Interviewer: What surface does this nanobody cover? Its target is the FKBP-type PPIase domain of trigger factor from Rhodospirillum rubrum.

Target: GDLVVIDFIGKLDGEAFEGGSAEAYDLELGSNSFIPGFEDQLIGATAGEARTVTVSFPEDYPAAHLAGKETVFDVTVKEVKQAVVP

Starting nanobody: QVQLVESGGGLVQPRGSLRLSCAASGFIDDIDYMSWYRQAPGKEREMVSTIDMSGGSTNYSDSVKGRFTISRDNAKNTVYLHMNSLKPEDTAVYYCNAKSGIRWPWGQGTQVTVSS

Co-folded model of the target and the binder:
């Protein structure tokens, strides 16, 4: 998948939480390096685009304050570095 | 940008032992938990063991409790799974996983086969 450079701020019940934010983060879409459902919502994004990503943490996530909770991420796509050749 | 590399898998007889290793690199200071999961043929991936990287507390699935031990070596940025008293039902691909807020990267897995 595409390599994107993103800024994101994640919120739980409207409040930013630790581990939910980064700037200029390199993410390969499809790498499964974020919790399930996050990367899928960035497929097809273009540079400069803003997206809202809604994803729930797995119910068995070890941090109880996040386990099973729905979170919302404000994502800015800064760059798309790799195009997939059809 | 955490990269995980597993090693130590192989073929072992019942009641045998193996030590799996997972070397972490990249932004490892932000990792809150390291875990081992496994996936047997025809089954879903299941948690085996988790270690809290800040306090060192450990958790195990009931199927491995008393036989497997997770441990860490912070100097090498490595987490181990010591597997003793192995049974044929422990045969699976074993995966290392790290957890840091929204990020939970996986290694590519190492095969453990316990002969019947």

Designer: It covers a hydrophobic pocket lined by target F8, F34, I35, F38 and F73, and a neighbouring loop bearing Y61 and P62. The binder's CDR3 lies across the pocket. Numbering is sequential along each chain, with no antibody scheme. All structures and outcomes here are computed predictions about the interface, not measurements.

Interviewer: Take Y to V at binder position 33, with W to A at 104.

Designer: Y33, in CDR1, rests on target P62 and A63; W104, in CDR3, covers target F34, I35, P36 and P58. Predicted binding is weaker. V33 reaches only P62, and A104 keeps just a backbone hydrogen bond to target S33. Lost aromatic surface probably explains it.

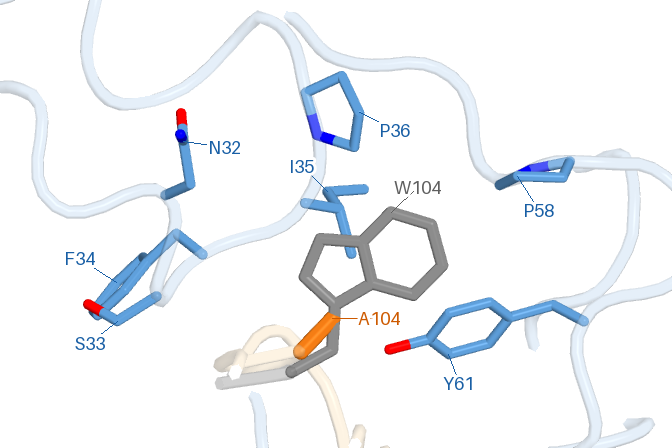
W to A at 104 near target F34, I35 and P36, with the old side chain gray, the new orange and the target blue. These views use one predicted model apiece and draw its polar contacts as dashes; a bond that most other predictions lack is treated as absent in the text.

Interviewer: What about D to K at 30, with Y to N at 33?

Designer: D30, in CDR1, has no steady contact; Y33 touches target P62 and A63. This mutant is predicted to bind better and becomes the current lead. N33 retains P62, K30 grazes target E18, and binder D32 now hydrogen-bonds to target Y61. Less negative charge near E18 may help, though neither swap is isolated.

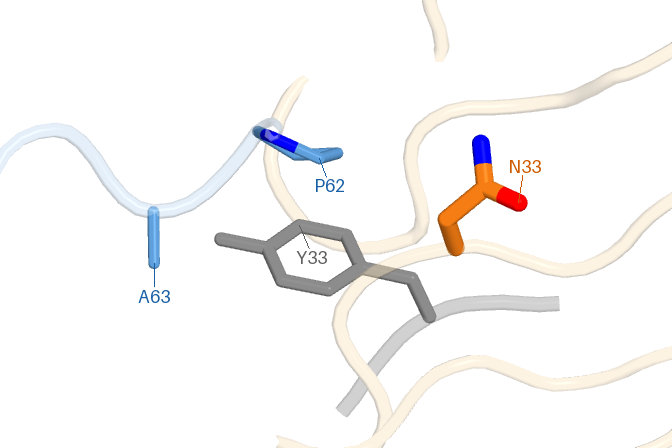
Y to N at 33, beside target P62 and A63.

Interviewer: And I to P at 102?

Designer: I102 fills the target pocket, bonding backbone to backbone with I35. The swap is predicted to strengthen binding and is carried forward. Proline keeps that bond and touches F8, F34 and F73, while binder R103 gains a hydrogen bond to target G19's backbone. Proline's ring may hold CDR3 in a fitting shape.

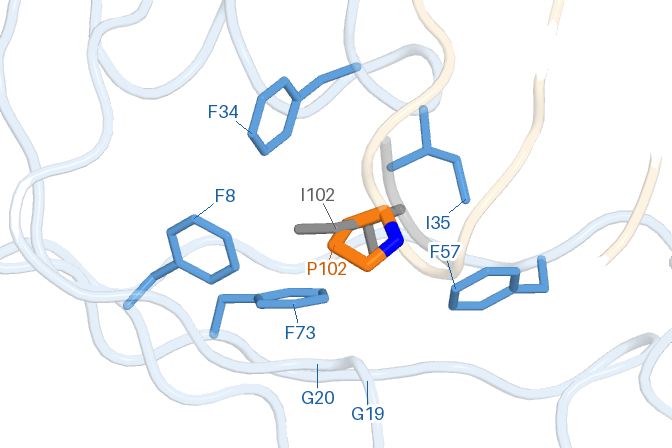
I to P at 102, among target F8, F34, I35 and F73.

Interviewer: How about D to Y at 29 and D to V at 32?

Designer: In CDR1, D29 touches target G19 and D32 hydrogen-bonds to target Y61. The pair is predicted to be neutral, so the current lead stays. Y29 adds target E18, and V32 meets Y61 and P62, perhaps offsetting the lost bond.

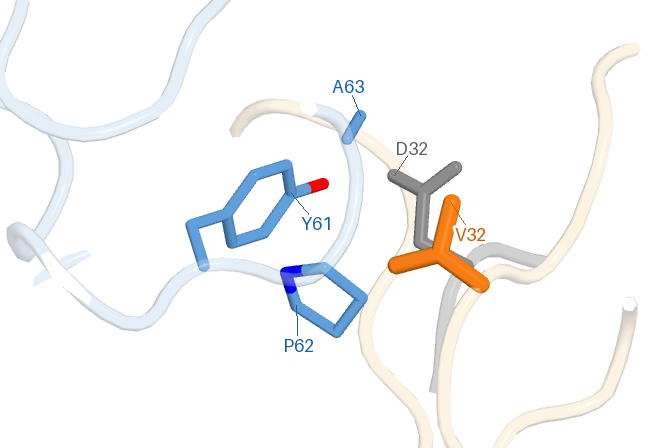
D to V at 32, near target Y61 and P62.

Interviewer: What does G to L at 101 do?

Designer: G101's backbone hydrogen-bonds to target Y61. Leucine is predicted to destabilize the complex greatly, and no reliable binding arrangement emerges. Its branched side chain may not fit here.

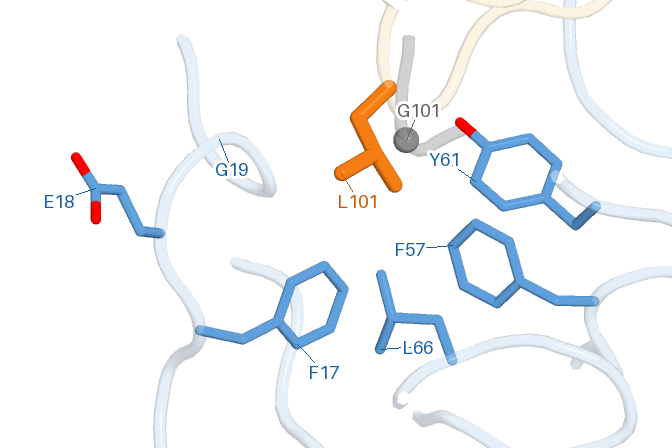
G to L at 101, near target F17, F57 and Y61.

Interviewer: And G to R at 101?

Designer: Starting from that same glycine and its Y61 bond, predicted binding is about unchanged, and glycine stays. Arginine preserves the bond, touches target F17, G19 and L66, and hydrogen-bonds to E18's backbone. Its long, flexible chain may find room that leucine cannot.

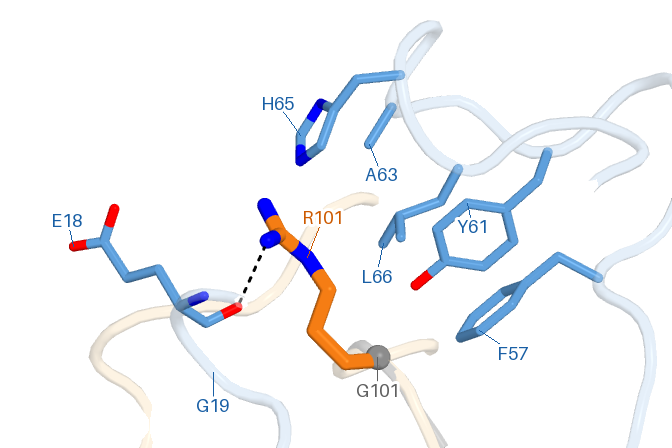
G to R at 101, near target E18, G19, Y61 and L66.

Interviewer: Consider P to Y at 102, R to G at 103 and W to M at 104.

Designer: P102 occupies the pocket, R103 lies against target Y25 and F34, and W104 spans target F34, I35, P36, P58 and Y61. Predicted binding is far weaker, with no dependable placement of the binder. Three central side chains change together, so blame cannot be assigned.

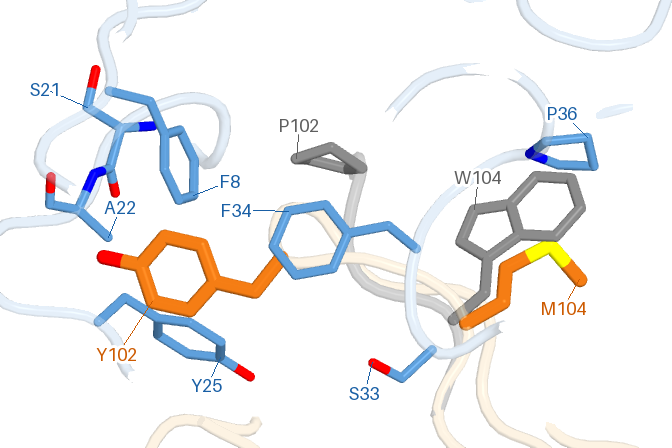
P to Y at 102 and W to M at 104, overlaid on the earlier design's pose near target F8, F34 and P36.

Interviewer: What of P to L at 102 with R to W at 103?

Designer: P102 touches target F8, F34 and F73; R103 meets Y25, F34 and G19. The mutant is predicted to bind much worse. Leucine fills the pocket and tryptophan hydrogen-bonds to Y25, but binder Q1 and V2 lose target D26 and Y25. Added bulk may shift the binder, though the contacts hardly explain so large a drop.

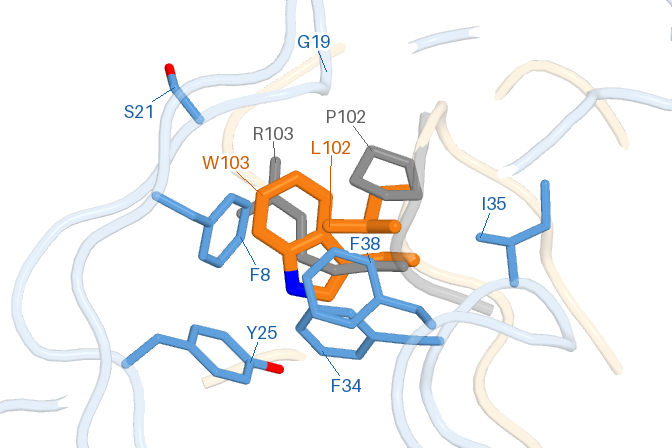
P to L at 102 and R to W at 103, near target F8, Y25 and F34.

Interviewer: Then D to N at 52, with P to K at 102?

Designer: D52, in CDR2, only brushes target P62, while P102 sits in the pocket. The pair is predicted to be strongly deleterious, leaving no trustworthy model of the complex. Burying lysine's charge among phenylalanines is a plausible cause, though it is not tested alone.

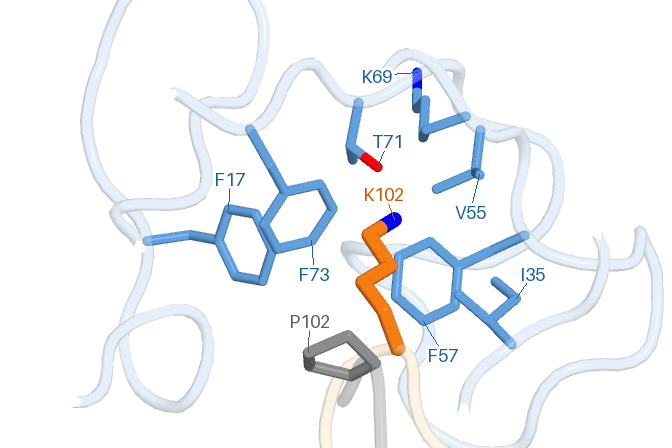
P to K at 102, overlaid on the earlier design's pose near target I35, F57 and F73.

Interviewer: What happens with N to Y at 33 and K to A at 99?

Designer: N33 touches target P62, and K99, in CDR3, touches target Y61. Predicted binding is stronger, making this the current lead. Y33 regains target A63, and A99 meets Y61 and P62. Binder T50 reaches P62 too, and framework Y37 hydrogen-bonds to target D60's backbone. Trimming lysine may let this loop settle closer while tyrosine covers it.

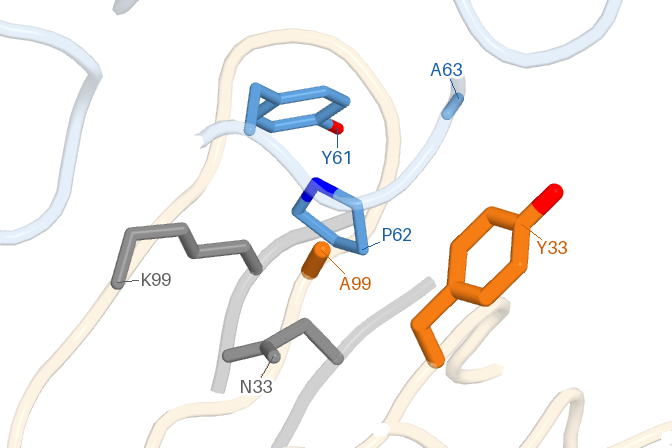
N to Y at 33 and K to A at 99, by target Y61, P62 and A63.

Interviewer: Suppose we combine G to R at 101 and P to L at 102.

Designer: G101 bonds to target Y61, and P102 now touches all five pocket residues. The combination is predicted to weaken binding. Arginine turns toward target S21, A22 and Y25, giving up the Y61 bond, and binder A99 loses P62. CDR3 seems to sit differently.

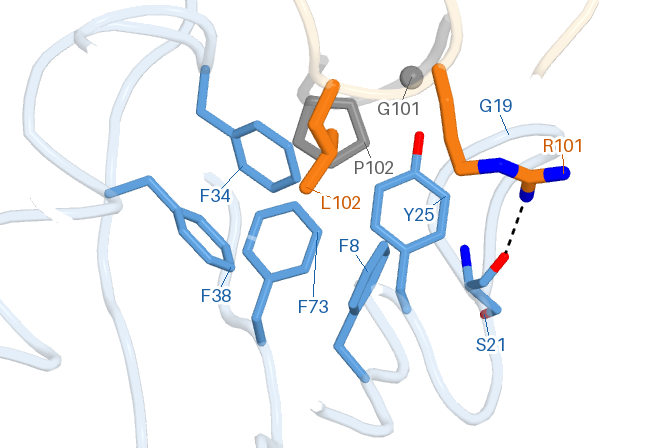
G to R at 101 and P to L at 102, near target S21, Y25 and F34.

Interviewer: And T to V at 50, with G to N at 101?

Designer: T50, in CDR2, rests on target P62, and G101 has its Y61 bond. These are predicted to destabilize the complex severely. Valine keeps P62, while asparagine hydrogen-bonds to Y61 and presses against target F57 and L66. A polar group may suit those hydrophobic neighbours poorly, but valine could contribute.

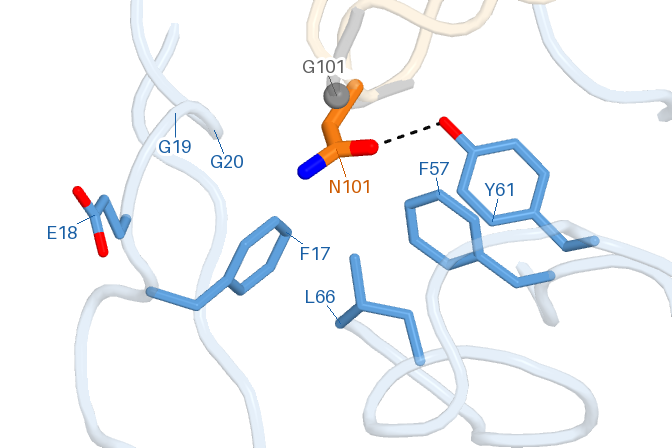
G to N at 101, near target F57, Y61 and L66.

Interviewer: What about P to L at 102 alone?

Designer: Proline contacts the whole pocket lining. With leucine, the binder is predicted to bind worse. It touches the same residues and adds a backbone bond to target G19, though binder Y37 loosens from target D60. Such similar contacts suggest proline's advantage lies in loop shape.

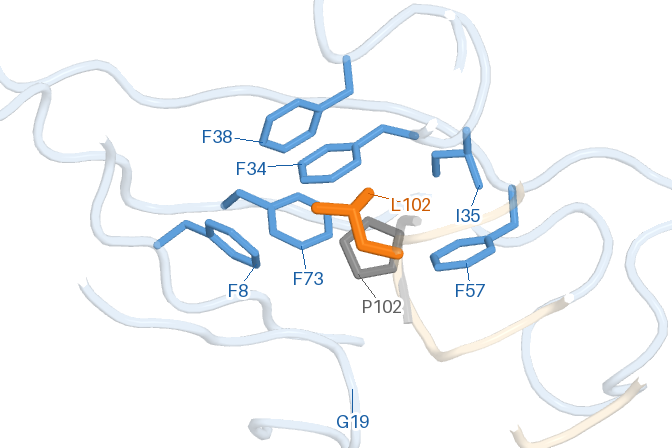
P to L at 102, among target F8, F34, F38 and F73.

Interviewer: And P to G at 102?

Designer: This replaces the same pocket-filling ring, and predicted binding is weaker. Glycine keeps the bond to target I35 and adds one to Y61, but probably leaves the pocket empty and the loop looser.

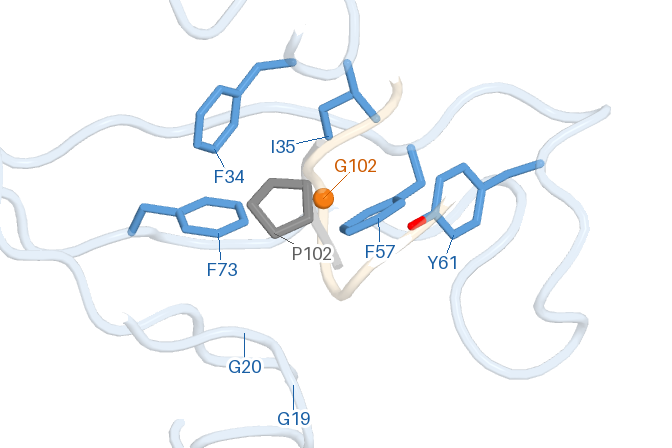
P to G at 102, near target F34, I35 and F73.

Interviewer: How does G to D at 101 fare?

Designer: Glycine offers only its backbone bond to target Y61. Aspartate is predicted to weaken binding sharply. It adds another bond to Y61 but lies against target F57 and L66, where burying a charge is likely costly.

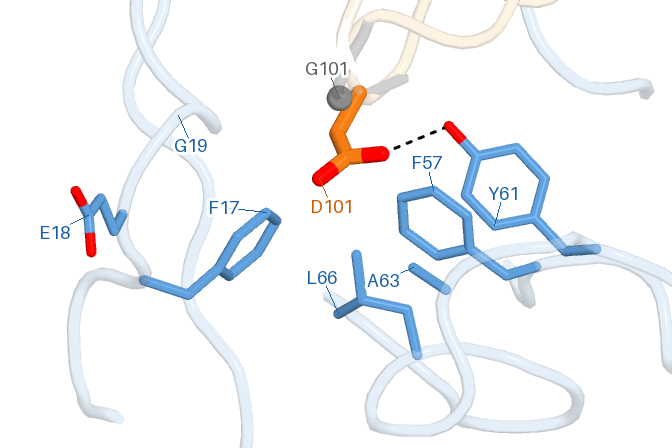
G to D at 101, near target F57, Y61 and L66.

Interviewer: What about S to I at 35?

Designer: Binder S35 just skims target P62. The swap is predicted to be highly deleterious. Isoleucine presses on P62 and binder T50 loses that contact, so the bulk may push the target loop out of place.

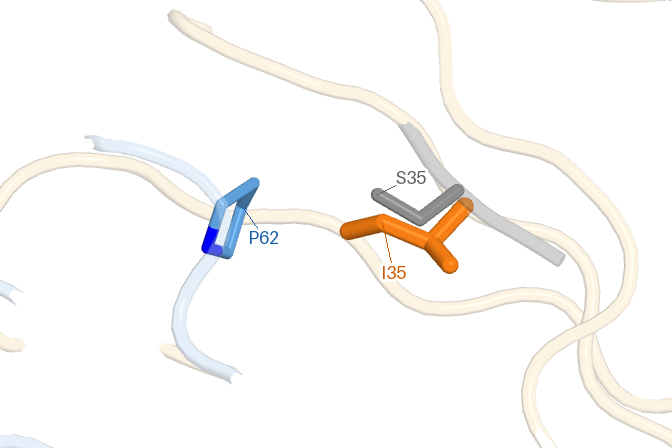
S to I at 35, beside target P62.

Interviewer: And P to G at 102 with R to K at 103?

Designer: P102 fills the pocket, and R103 lies on target Y25 and F34. The mutant is predicted to bind far worse. Lysine keeps both neighbours, while glycine vacates the pocket. The drop exceeds that for glycine alone, suggesting arginine matters, perhaps through its flat end against aromatic rings.

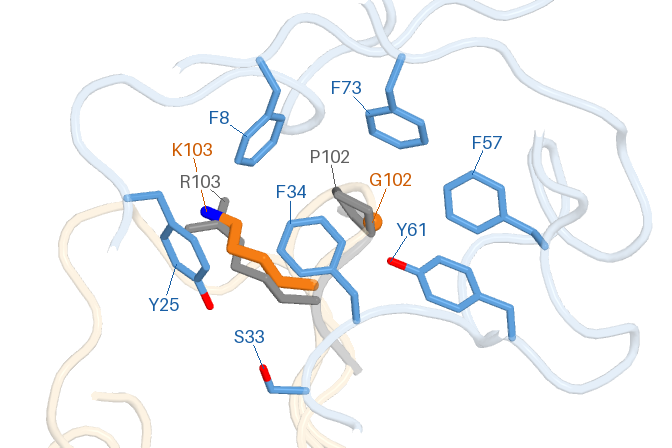
P to G at 102 and R to K at 103, near target F8, Y25 and F34.

Interviewer: Consider D to E at 32, G to D at 55 and S to T at 100.

Designer: D32 and CDR2's G55 have no steady contact, and S100 grazes target G19 and Y61. The trio is predicted to be beneficial and becomes the current lead. T100 still only grazes, D55 has no steady partner, and E32 approaches the like-charged target E18. The contacts don't explain the gain.

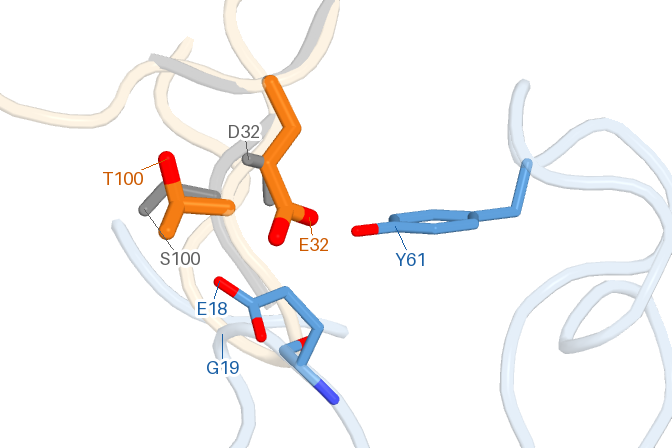
D to E at 32 and S to T at 100, near target E18, G19 and Y61.

Interviewer: Which design comes out best overall?

Designer: That mutant, which is predicted to bind far better than the start, with a confidently modelled interface. It carries K30, E32, D55, A99, T100 and P102, with Y33 restored.

Final nanobody: QVQLVESGGGLVQPRGSLRLSCAASGFIDKIEYMSWYRQAPGKEREMVSTIDMSDGSTNYSDSVKGRFTISRDNAKNTVYLHMNSLKPEDTAVYYCNAATGPRWPWGQGTQVTVSS

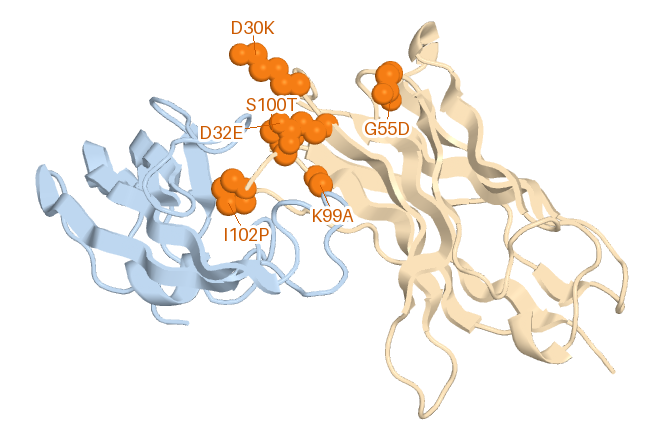
The final complex, with the target pale blue, the binder pale orange and side chains that differ from the start as orange spheres.

Interviewer: So what does this target want from a binder?

Designer: The predictions favor a CDR3 with proline at 102 in the hydrophobic pocket, arginine at 103 against target Y25 and F34, and tryptophan at 104 over target I35, P36 and P58, with backbone bonds to target S33 and I35. Glycine suits 101, where arginine alone is tolerated. Around target D60 to A63, they favor binder Y33 paired with a small A99, supported by Y37 and T50. They disfavor leucine or aspartate at 101, and probably asparagine; leucine or glycine at 102, and probably a charge; and bulk at binder position 35. Extra contacts help little if the loops no longer fit.